The target is a portion of VAC14 homolog from amniotes, a scaffold protein of the complex that regulates the lipid phosphatidylinositol 3,5-bisphosphate. The site is a largely hydrophobic helical surface near the start of the chain, edged by loops and a few charged side chains. The binder is a 77-residue miniprotein that presents two helices to it.

Target sequence: DIVTESNQFDLVGFIPLLRERIYSNNQYARQFIISWILVLESVPDINLLDYLPEILDGLFQILGDNSKEIRKMCEVALGEFLKEIKKNPSSVKFAEMANILVIHCQAADDLIQLTAMCWMREFIQLAGRVMLPYSSGILTAVLPCLSYDDRKKNIKEVANVCNQSLMKLVIPEDDDMDEAKQSMALLAEPTSEESLSKPEAASS

Starting binder: MSAFARRYARLAREMQDLLERFFAAVDALDDDDDDDDDDDDDDDDEENYEFIRSSARELEYLKRQFRSLVESRRRQQ

Computed backbone of the complex, before any changes:
């Protein structure tokens, strides 16, 4: 497969431009940047996932853009990245992105917060113990969402899965310890045990 | 090397050229808007916005070319 890739797009030069410009206040620049990310994600010879830690924070900020079109494009881009992460988790730099997720799980913007919480759920489940050094930050972000009312039920439900998944990593699978901790950690069990998986399964 | 590789390299160079020109125009709008001298700023801003819009059209063209390239590669397999 050596025939084509020696002339590949220069990601080394492109990524610094993305990193610098993704925080632009200019809406044309934000639209231009997200459009390029969508194109580059569609090219199979480009491994943009390796550079995701450098642009992820900016992508989450674009989810808060005033333009519905830009927000929608950003949701698509993030969804495709998450799909790639779930497909090949062993090559993913989870630790480099963990604090970015913690920050955005605390966002005031509901779309940002929900999207970040869905990413956190997947990170905890896929990366497992790699996420433990970030557990204090994760809990700081997650626990307040467990008291959300019906308007933010989707965020509350994903946050509850994050909490449960994190507790399983912290607490060994021993019987007696799990039951004592479980009653304290599972305060925010929602009414339905399946509600965690259905909408967010397609969120990528 | 192959026709695919040559098309890819050309599109990549065009993308990089467009990105450089686009952000030069964006920087010009951001830097010059606070100039005390107001004699040519409004006209330059409109020209810069028109350039940015034409660059957006060129971006859409390049996006189509990249999609075509990706589709042609999938068919070669």
């Amino acid at each position: 497969d050596i025939v084509t890739e020696s002339n590949q797009f220069d990601l080394v030069g492109f990524i610094p431009l993305l990193r610098e410009r993704i925080y632009s206040n200019n809406q044309y620049a934000r639209q231009f940047i997200i459009s390029w990310i969508l194109v580059l994600e569609s090219v199979p010879d480009i491994n943009l996932l390796d550079y995701l830690p450098e642009i992820l924070d900016g992508l989450f900020q674009i989810l808060g853009d005033n333009s519905k079109e830009i927000r929608k494009m950003c949701e698509v881009a993030l969804g495709e990245f998450l799909k790639e992460i779930k497909k090949n988790p062993s090559s993913v730099k989870f630790a480099e992105m963990a604090n970015i997720l913690v920050i955005h799980c605390q966002a005031a913007d509901d779309l940002i917060q929900l999207t970040a919480m869905c990413w956190m759920r997947e990170f905890i489940q896929l990366a497992g113990r790699v996420m433990l050094p970030y557990s204090s930050g994760i809990l700081t972000a997650v626990l307040p969402c467990l008291s959300y009312d019906d308007r933010k039920k989707n965020i509350k439900e994903v946050a509850n899965v994050c909490n449960q998944s994190l507790m399983k990593l912290v607490i060994p699978e021993d019987d007696d310890m799990d039951e004592a901790k479980q009653s304290m950690a599972l305060l925010a069990e929602p009414t339905s045990e399946e509600s965690l998986s259905k909408p967010e399964a397609a969120s990528s | 090397m192959s026709a695919f590789a040559r098309r890819y390299a050309r599109l990549a160079r065009e993308m990089q050229d467009l990105l450089e020109r686009f952000f030069a125009a964006v920087d010009a709008l951001d830097d010059d808007d606070d100039d005390d001298d107001d004699d040519d700023d409004d006209d330059d801003d409109e020209e810069n916005y028109e350039f940015i819009r034409s660059s957006a059209r060129e971006l859409e063209y390049l996006k189509r070319q990249f999609r075509s390239l990706v589709e042609s590669r999938r068919r070669q397999q």

All structures and outcomes here are computed rather than measured. Each mutant carries swaps in the binder and is compared with the incumbent, the best design so far.

The first mutant combines Leu18→Ser and Leu19→Gln in the first helix. Both leucines touch the target's Phe32, and Leu19 also reaches its Phe14, Leu17 and Trp36. Predicted affinity decreases. No reliable binding arrangement emerges, probably because polar side chains suit this aromatic patch poorly, though neither swap is isolated.

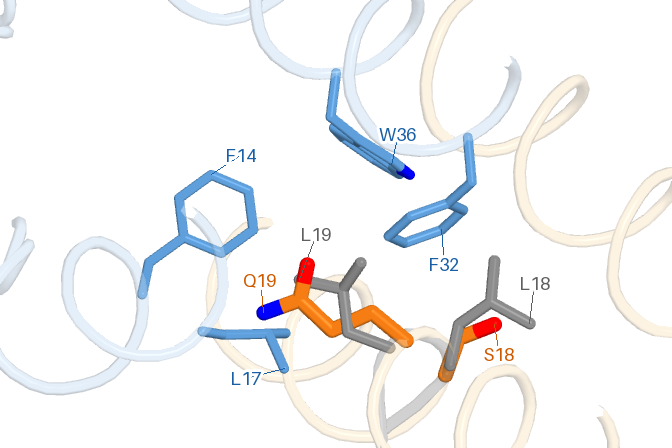
Leu18→Ser and Leu19→Gln beside target Phe14, Leu17, Phe32 and Trp36, with old side chains gray, new ones orange and target residues blue. Each close-up shows one of several predicted models, with close polar atoms joined by dashes; a bond that most other predictions lack is treated as absent in the text.

Gln16→Met replaces a first-helix residue that has no consistent partner on the target. The swap is predicted to be harmless, without improving on the incumbent. Methionine does reach the target's Phe14, but that contact apparently adds little.

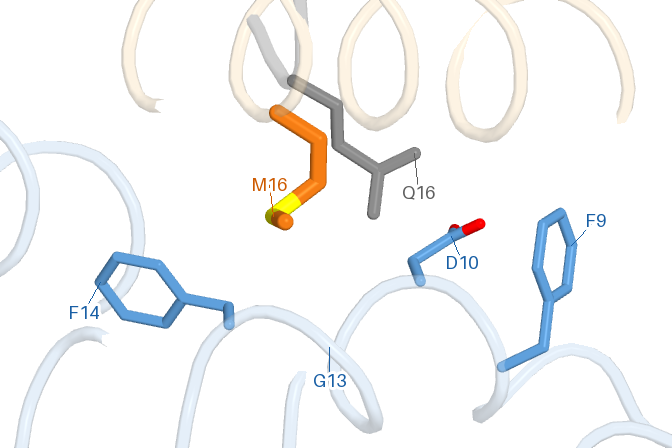
Gln16→Met near target Phe9, Asp10, Gly13 and Phe14.

Leu19→Val and Phe23→Trp shrink one side chain and enlarge another a turn away. Leu19 lies against target Phe14, Leu17, Phe32 and Trp36, and Phe23 against target Leu17, Arg21, Ala29 and Ile33. Predicted affinity increases greatly, and this mutant becomes the incumbent. Val19 gives up only Leu17, while Trp23 keeps the phenylalanine's partners and adds Phe32. The binder also resettles: its Phe4 and Tyr8 meet target Pro44 and its Met15 meets target Val39, while its Phe22 and Val26 leave target Tyr28 and Asn26, respectively. The smaller valine may make room for the broad indole ring, but the credit belongs to the pair.

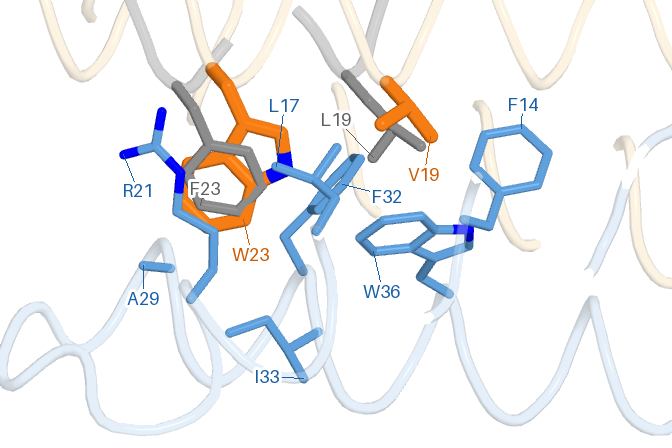
Leu19→Val and Phe23→Trp among target Phe14, Leu17, Arg21, Ala29, Phe32, Ile33 and Trp36.

In the second helix, Leu59→Asn alters a residue nestled against target Phe32, Ser35, Trp36 and Val39. The swap is predicted to diminish binding sharply. The mutant cannot be placed on the target with confidence. Asparagine is close to leucine in size, so the likely problem is burying a polar amide among mostly nonpolar neighbors.

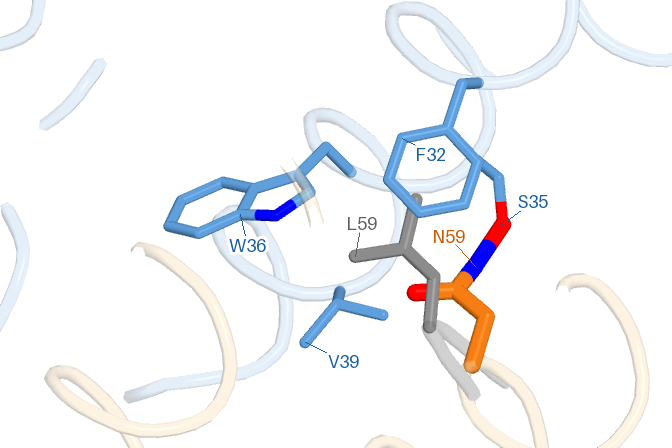
Leu59→Asn with target Phe32, Ser35, Trp36 and Val39.

Gln16→Met returns alongside Asn48→Phe. In the incumbent, Gln16 touches target Phe14, whereas Asn48 has no regular partner. This mutant ranks far lower, and its position on the target is uncertain. Suspicion falls on Phe48, but Met16 was tolerated only in the starting design, and the contacts do not settle the cause.

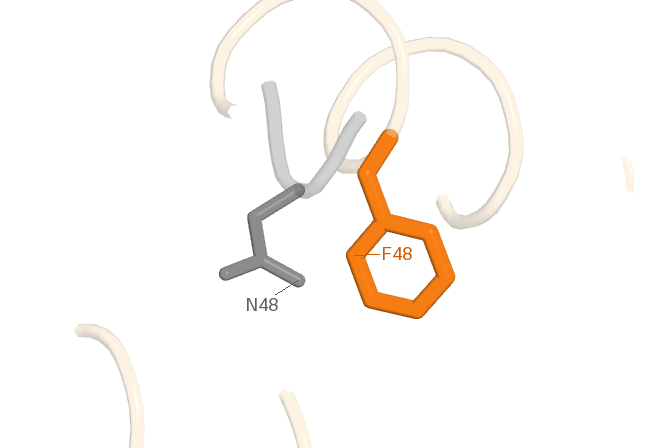
Asn48→Phe, overlaid on the incumbent's pose, with no target residue close enough to draw.

Leu69→Phe enlarges a second-helix residue that only grazes target Pro44. The mutant comes out far behind in the prediction. The new ring does rest on Pro44, but binder Phe4 loses that proline, and binder Tyr8 and Met15 lose target Phe9. The added bulk may displace the first helix.

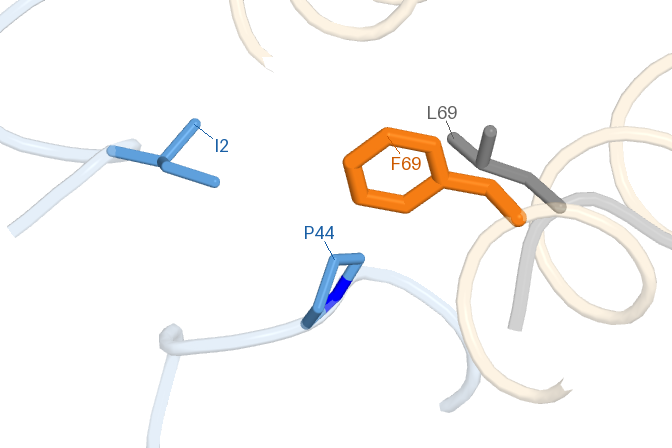
Leu69→Phe near target Ile2 and Pro44.

Arg67→Glu reverses the charge of a second-helix residue that hydrogen-bonds to target Ser42. It is predicted to be very harmful, leaving no dependable model of the complex. Glutamate is shorter and cannot donate a hydrogen bond as arginine does, and it may also be repelled by the target's Asp45.

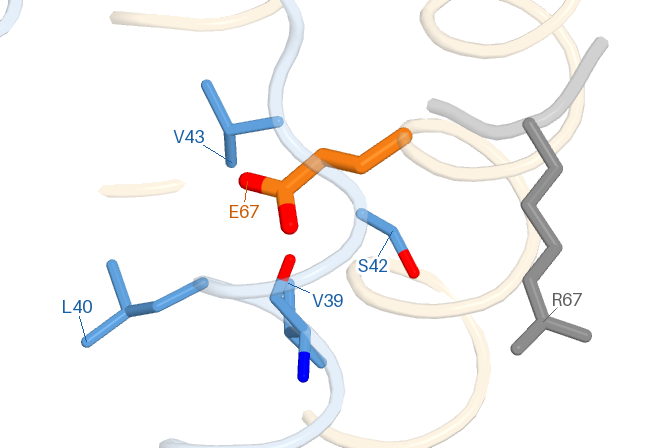
Arg67→Glu, overlaid on the incumbent's pose, beside target Val39, Leu40, Ser42 and Val43.

Asn48→Phe is next paired with Leu59→Asn, changing one residue without a regular partner and one that contacts target Phe32, Ser35, Trp36 and Val39. Predicted affinity decreases steeply, with no trustworthy pose. Asn59 alone does as much, so little is learned about Phe48.

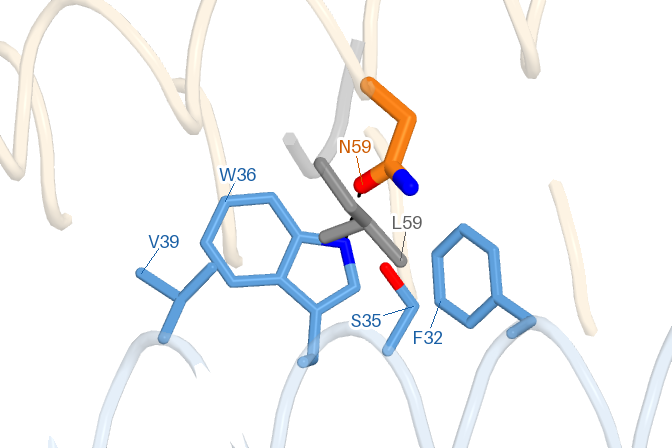
Leu59→Asn amid target Phe32, Ser35, Trp36 and Val39.

Ala9→Val adds bulk at a first-helix position with no lasting target contact. The mutant ranks about level with the incumbent, which is retained. Valine finds no partner either. Binder Phe4 and Tyr8 slip off target Pro44 and Phe9, respectively, suggesting that those contacts are dispensable.

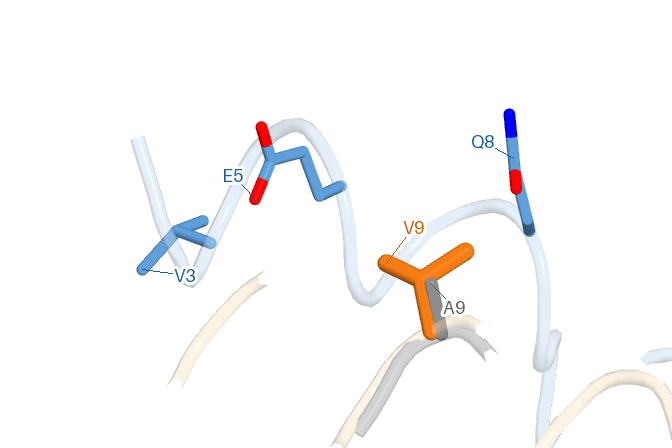
Ala9→Val near target Val3, Glu5 and Gln8.

Phe22→Tyr adds a hydroxyl to a ring lying on target Ala29 and Phe32, while Leu59→Asn again changes the residue facing target Phe32, Ser35, Trp36 and Val39. Together they are predicted to diminish binding greatly. No convincing complex is obtained, and since Asn59 suffices to explain this, the tyrosine's effect remains unknown.

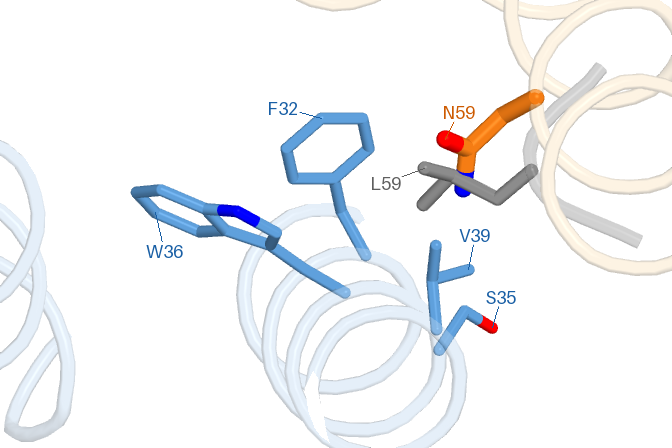
Leu59→Asn, overlaid on the incumbent's pose, with target Phe32, Ser35, Trp36 and Val39.

Leu59→Ser puts a smaller side chain against the same target residues, Phe32, Ser35, Trp36 and Val39. The mutant ranks much lower. Serine hydrogen-bonds to Trp36 but loses the leucine's packing. The binder shifts, gaining contacts with target Leu17, Asn26 and Tyr28 while its first helix loses contacts with target Phe9 and Pro44. As with asparagine, a polar group seems a poor exchange for hydrophobic bulk.

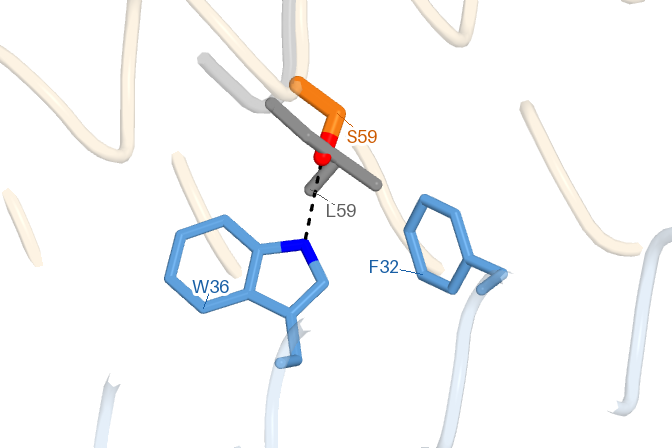
Leu59→Ser with target Phe32 and Trp36, the earlier binder overlaid on the mutant's pose.

Phe4→Tyr and Ile52→His affect opposite ends of the interface, where Phe4 meets target Pro44 and Ile52 meets target Tyr28. The pair is predicted to be strongly harmful. His52 stays on Tyr28, but Tyr4 has no stable partner. The binder moves, gaining contacts with target Leu17 and Tyr28 as its Tyr8 leaves target Val43 and Pro44 and its Met15 leaves target Val39. Either increase in polarity could be responsible.

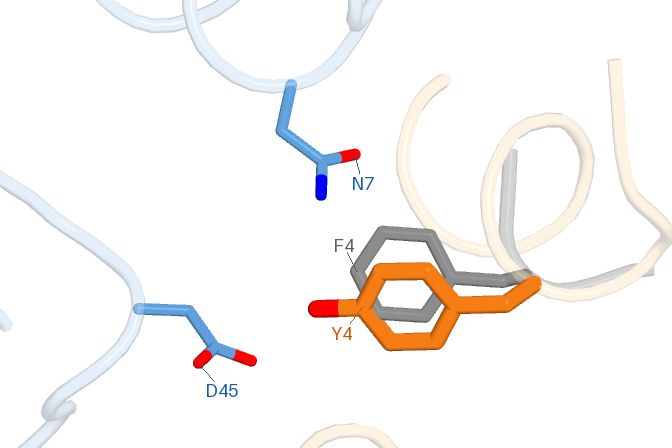
Phe4→Tyr near target Asn7 and Asp45, the earlier binder overlaid on the mutant's pose.

Trp23→Met comes with Arg67→Lys. The tryptophan spans target Leu17, Arg21, Ala29, Phe32 and Ile33, and the arginine bonds to target Ser42. Predicted affinity decreases drastically, and the binding arrangement is unresolved. Methionine lacks the indole's breadth, and lysine keeps the charge but not the hydrogen-bonding geometry, so either may contribute.

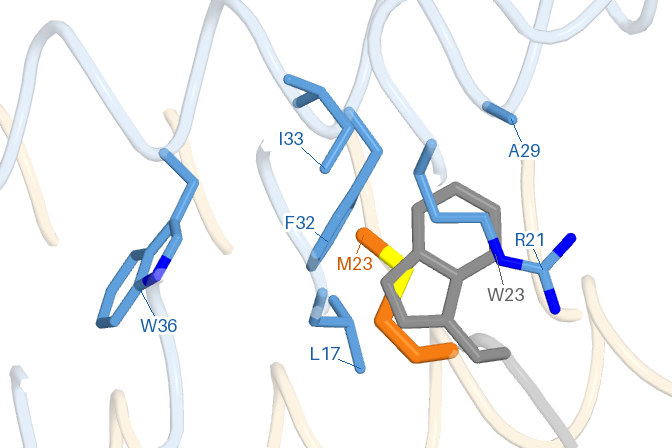
Trp23→Met among target Leu17, Arg21, Ala29, Phe32, Ile33 and Trp36.

Ala9→Ile and Gln16→Val change a residue with no regular partner and one touching target Phe14. The mutant comes out far behind in the prediction, without a credible pose. Two more β-branched residues might weaken the first helix, although valine alone is tolerated at position 9, and the contacts offer no explanation.

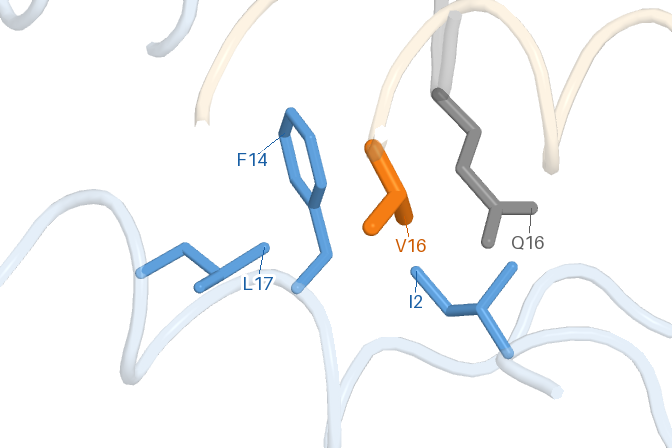
Gln16→Val near target Ile2, Phe14 and Leu17.

Val26→Phe enlarges a first-helix residue that has no consistent target contact in the incumbent. The swap is predicted to boost binding, and the mutant becomes the new incumbent. Phe26 lies against target Asn26 and Ala29, while binder Tyr8 lets go of target Phe9. The ring probably bridges a gap that valine is too short to cross, extending the packed surface beside binder Trp23.

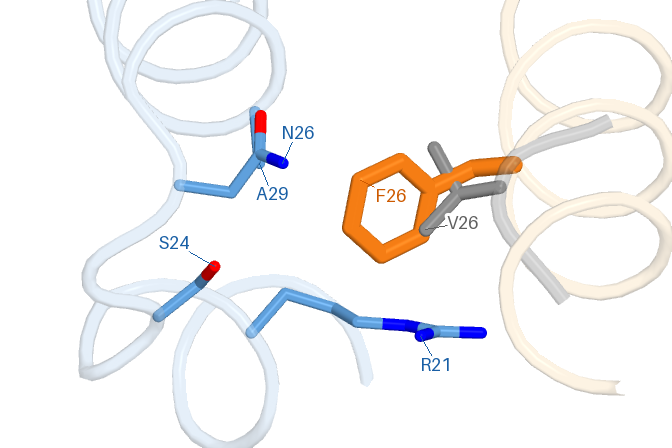
Val26→Phe with target Arg21, Ser24, Asn26 and Ala29.

Ser55→His and Phe66→Val both lie in the second helix. Ser55 touches target Phe32, and Phe66 covers target Val39, Ser42, Val43 and Pro44. This mutant ranks far lower. His55 finds no steady partner, and Val66 retains only Ser42 and Val43. Elsewhere, contacts with target Gln31, Leu38 and Pro44 are lost, and others with target Trp36 and Asp45 appear. Poorer packing at both positions is a plausible cause, though their shares cannot be separated.

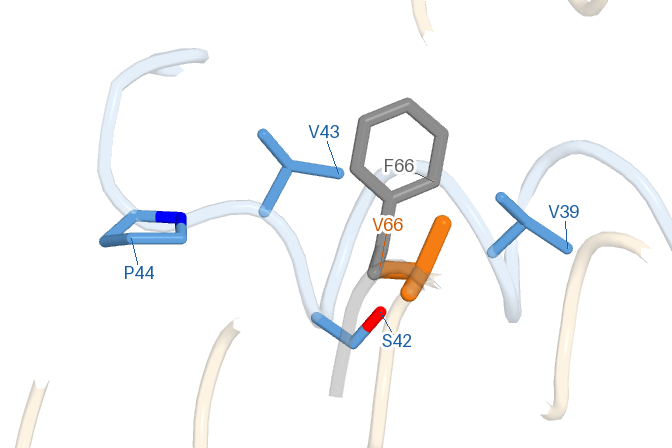
Phe66→Val beside target Val39, Ser42, Val43 and Pro44.

Phe22→Val and Trp23→Met replace adjacent rings. Both touch target Ala29 and Phe32, and Trp23 also reaches target Leu17, Arg21 and Ile33. The swaps are predicted to diminish binding severely. Val22 keeps only Phe32, while Met23 contacts target Leu17 and Trp36. Binder Phe26 trades target Asn26 for Phe32, and binder Asp30 forms a salt bridge with target Arg21, but these apparently cannot replace the lost aromatic surface.

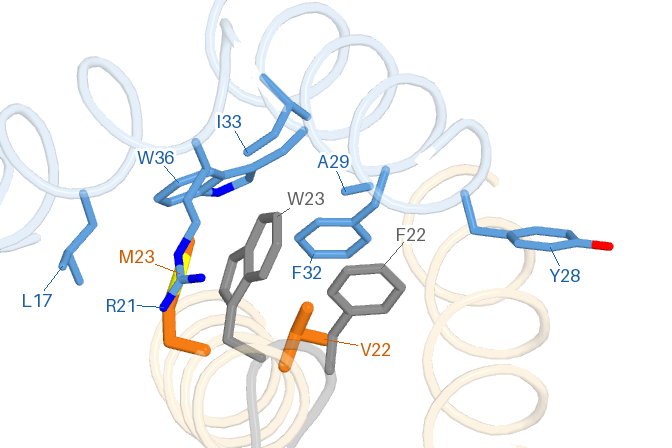
Phe22→Val and Trp23→Met among target Leu17, Arg21, Tyr28, Ala29, Phe32, Ile33 and Trp36.

Leu59→Asn is now made in the incumbent carrying Phe26, where the leucine still contacts target Phe32, Ser35, Trp36 and Val39. Predicted affinity again decreases greatly. This time a pose is obtained: Asn59 keeps its other partners but loses Phe32, and binder Ala56 and Phe4 leave target Gln31 and Pro44, respectively. Occupying the space seems insufficient without nonpolar chemistry.

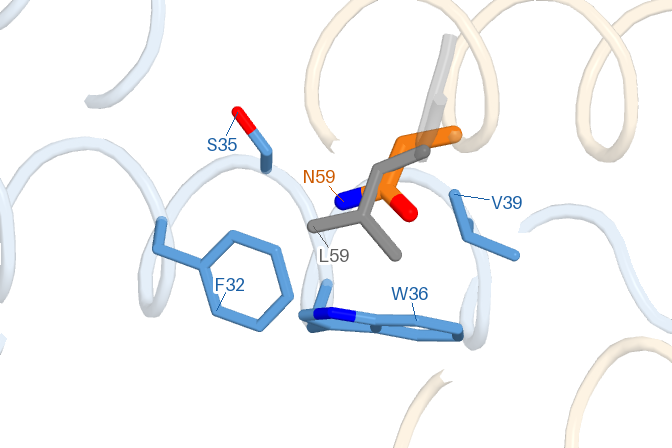
Leu59→Asn facing target Phe32, Ser35, Trp36 and Val39.

The best design overall carries Leu19→Val, Phe23→Trp and Val26→Phe. It ranks far higher than the start, and its interface is predicted with confidence.

Final binder: MSAFARRYARLAREMQDLVERFWAAFDALDDDDDDDDDDDDDDDDEENYEFIRSSARELEYLKRQFRSLVESRRRQQ

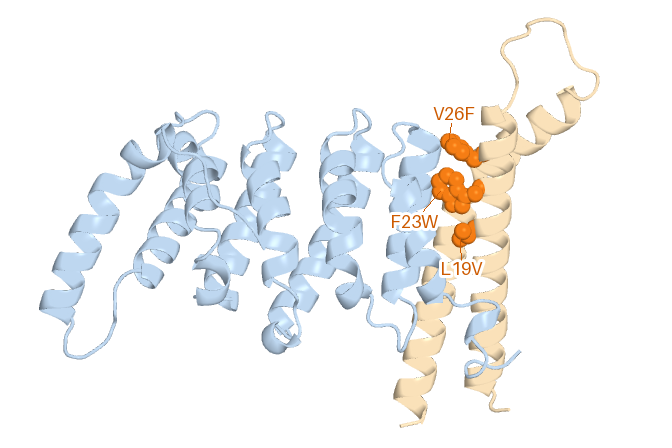
The final complex, with the target pale blue, the binder pale orange and side chains that differ from the start as orange spheres.

Against this target, the predictions favor a continuous hydrophobic face around its Phe32 and Trp36. On the binder's first helix, that means a compact nonpolar residue at 19 paired with tryptophan at 23, and a phenylalanine at 26 reaching target Asn26 and Ala29. On the second, the clearest preference is for leucine at 59. Keeping aromatic rings at binder positions 22 and 66 also looks favorable, though both are changed only in combination.

At the rim, the predictions favor binder Arg67 for its hydrogen bond to target Ser42. Salt bridges from binder Asp27 to target Arg21 and from binder Arg73 to target Asp45 persist, but are untested. The changes to avoid are polar residues at binder position 59 and probably 18 or 19, an acid at 67, a bulky ring at 69, and shrinking the aromatic pair at 22 and 23. A new contact is not enough in itself: it appears to help when it extends the packed face without unseating its neighbors.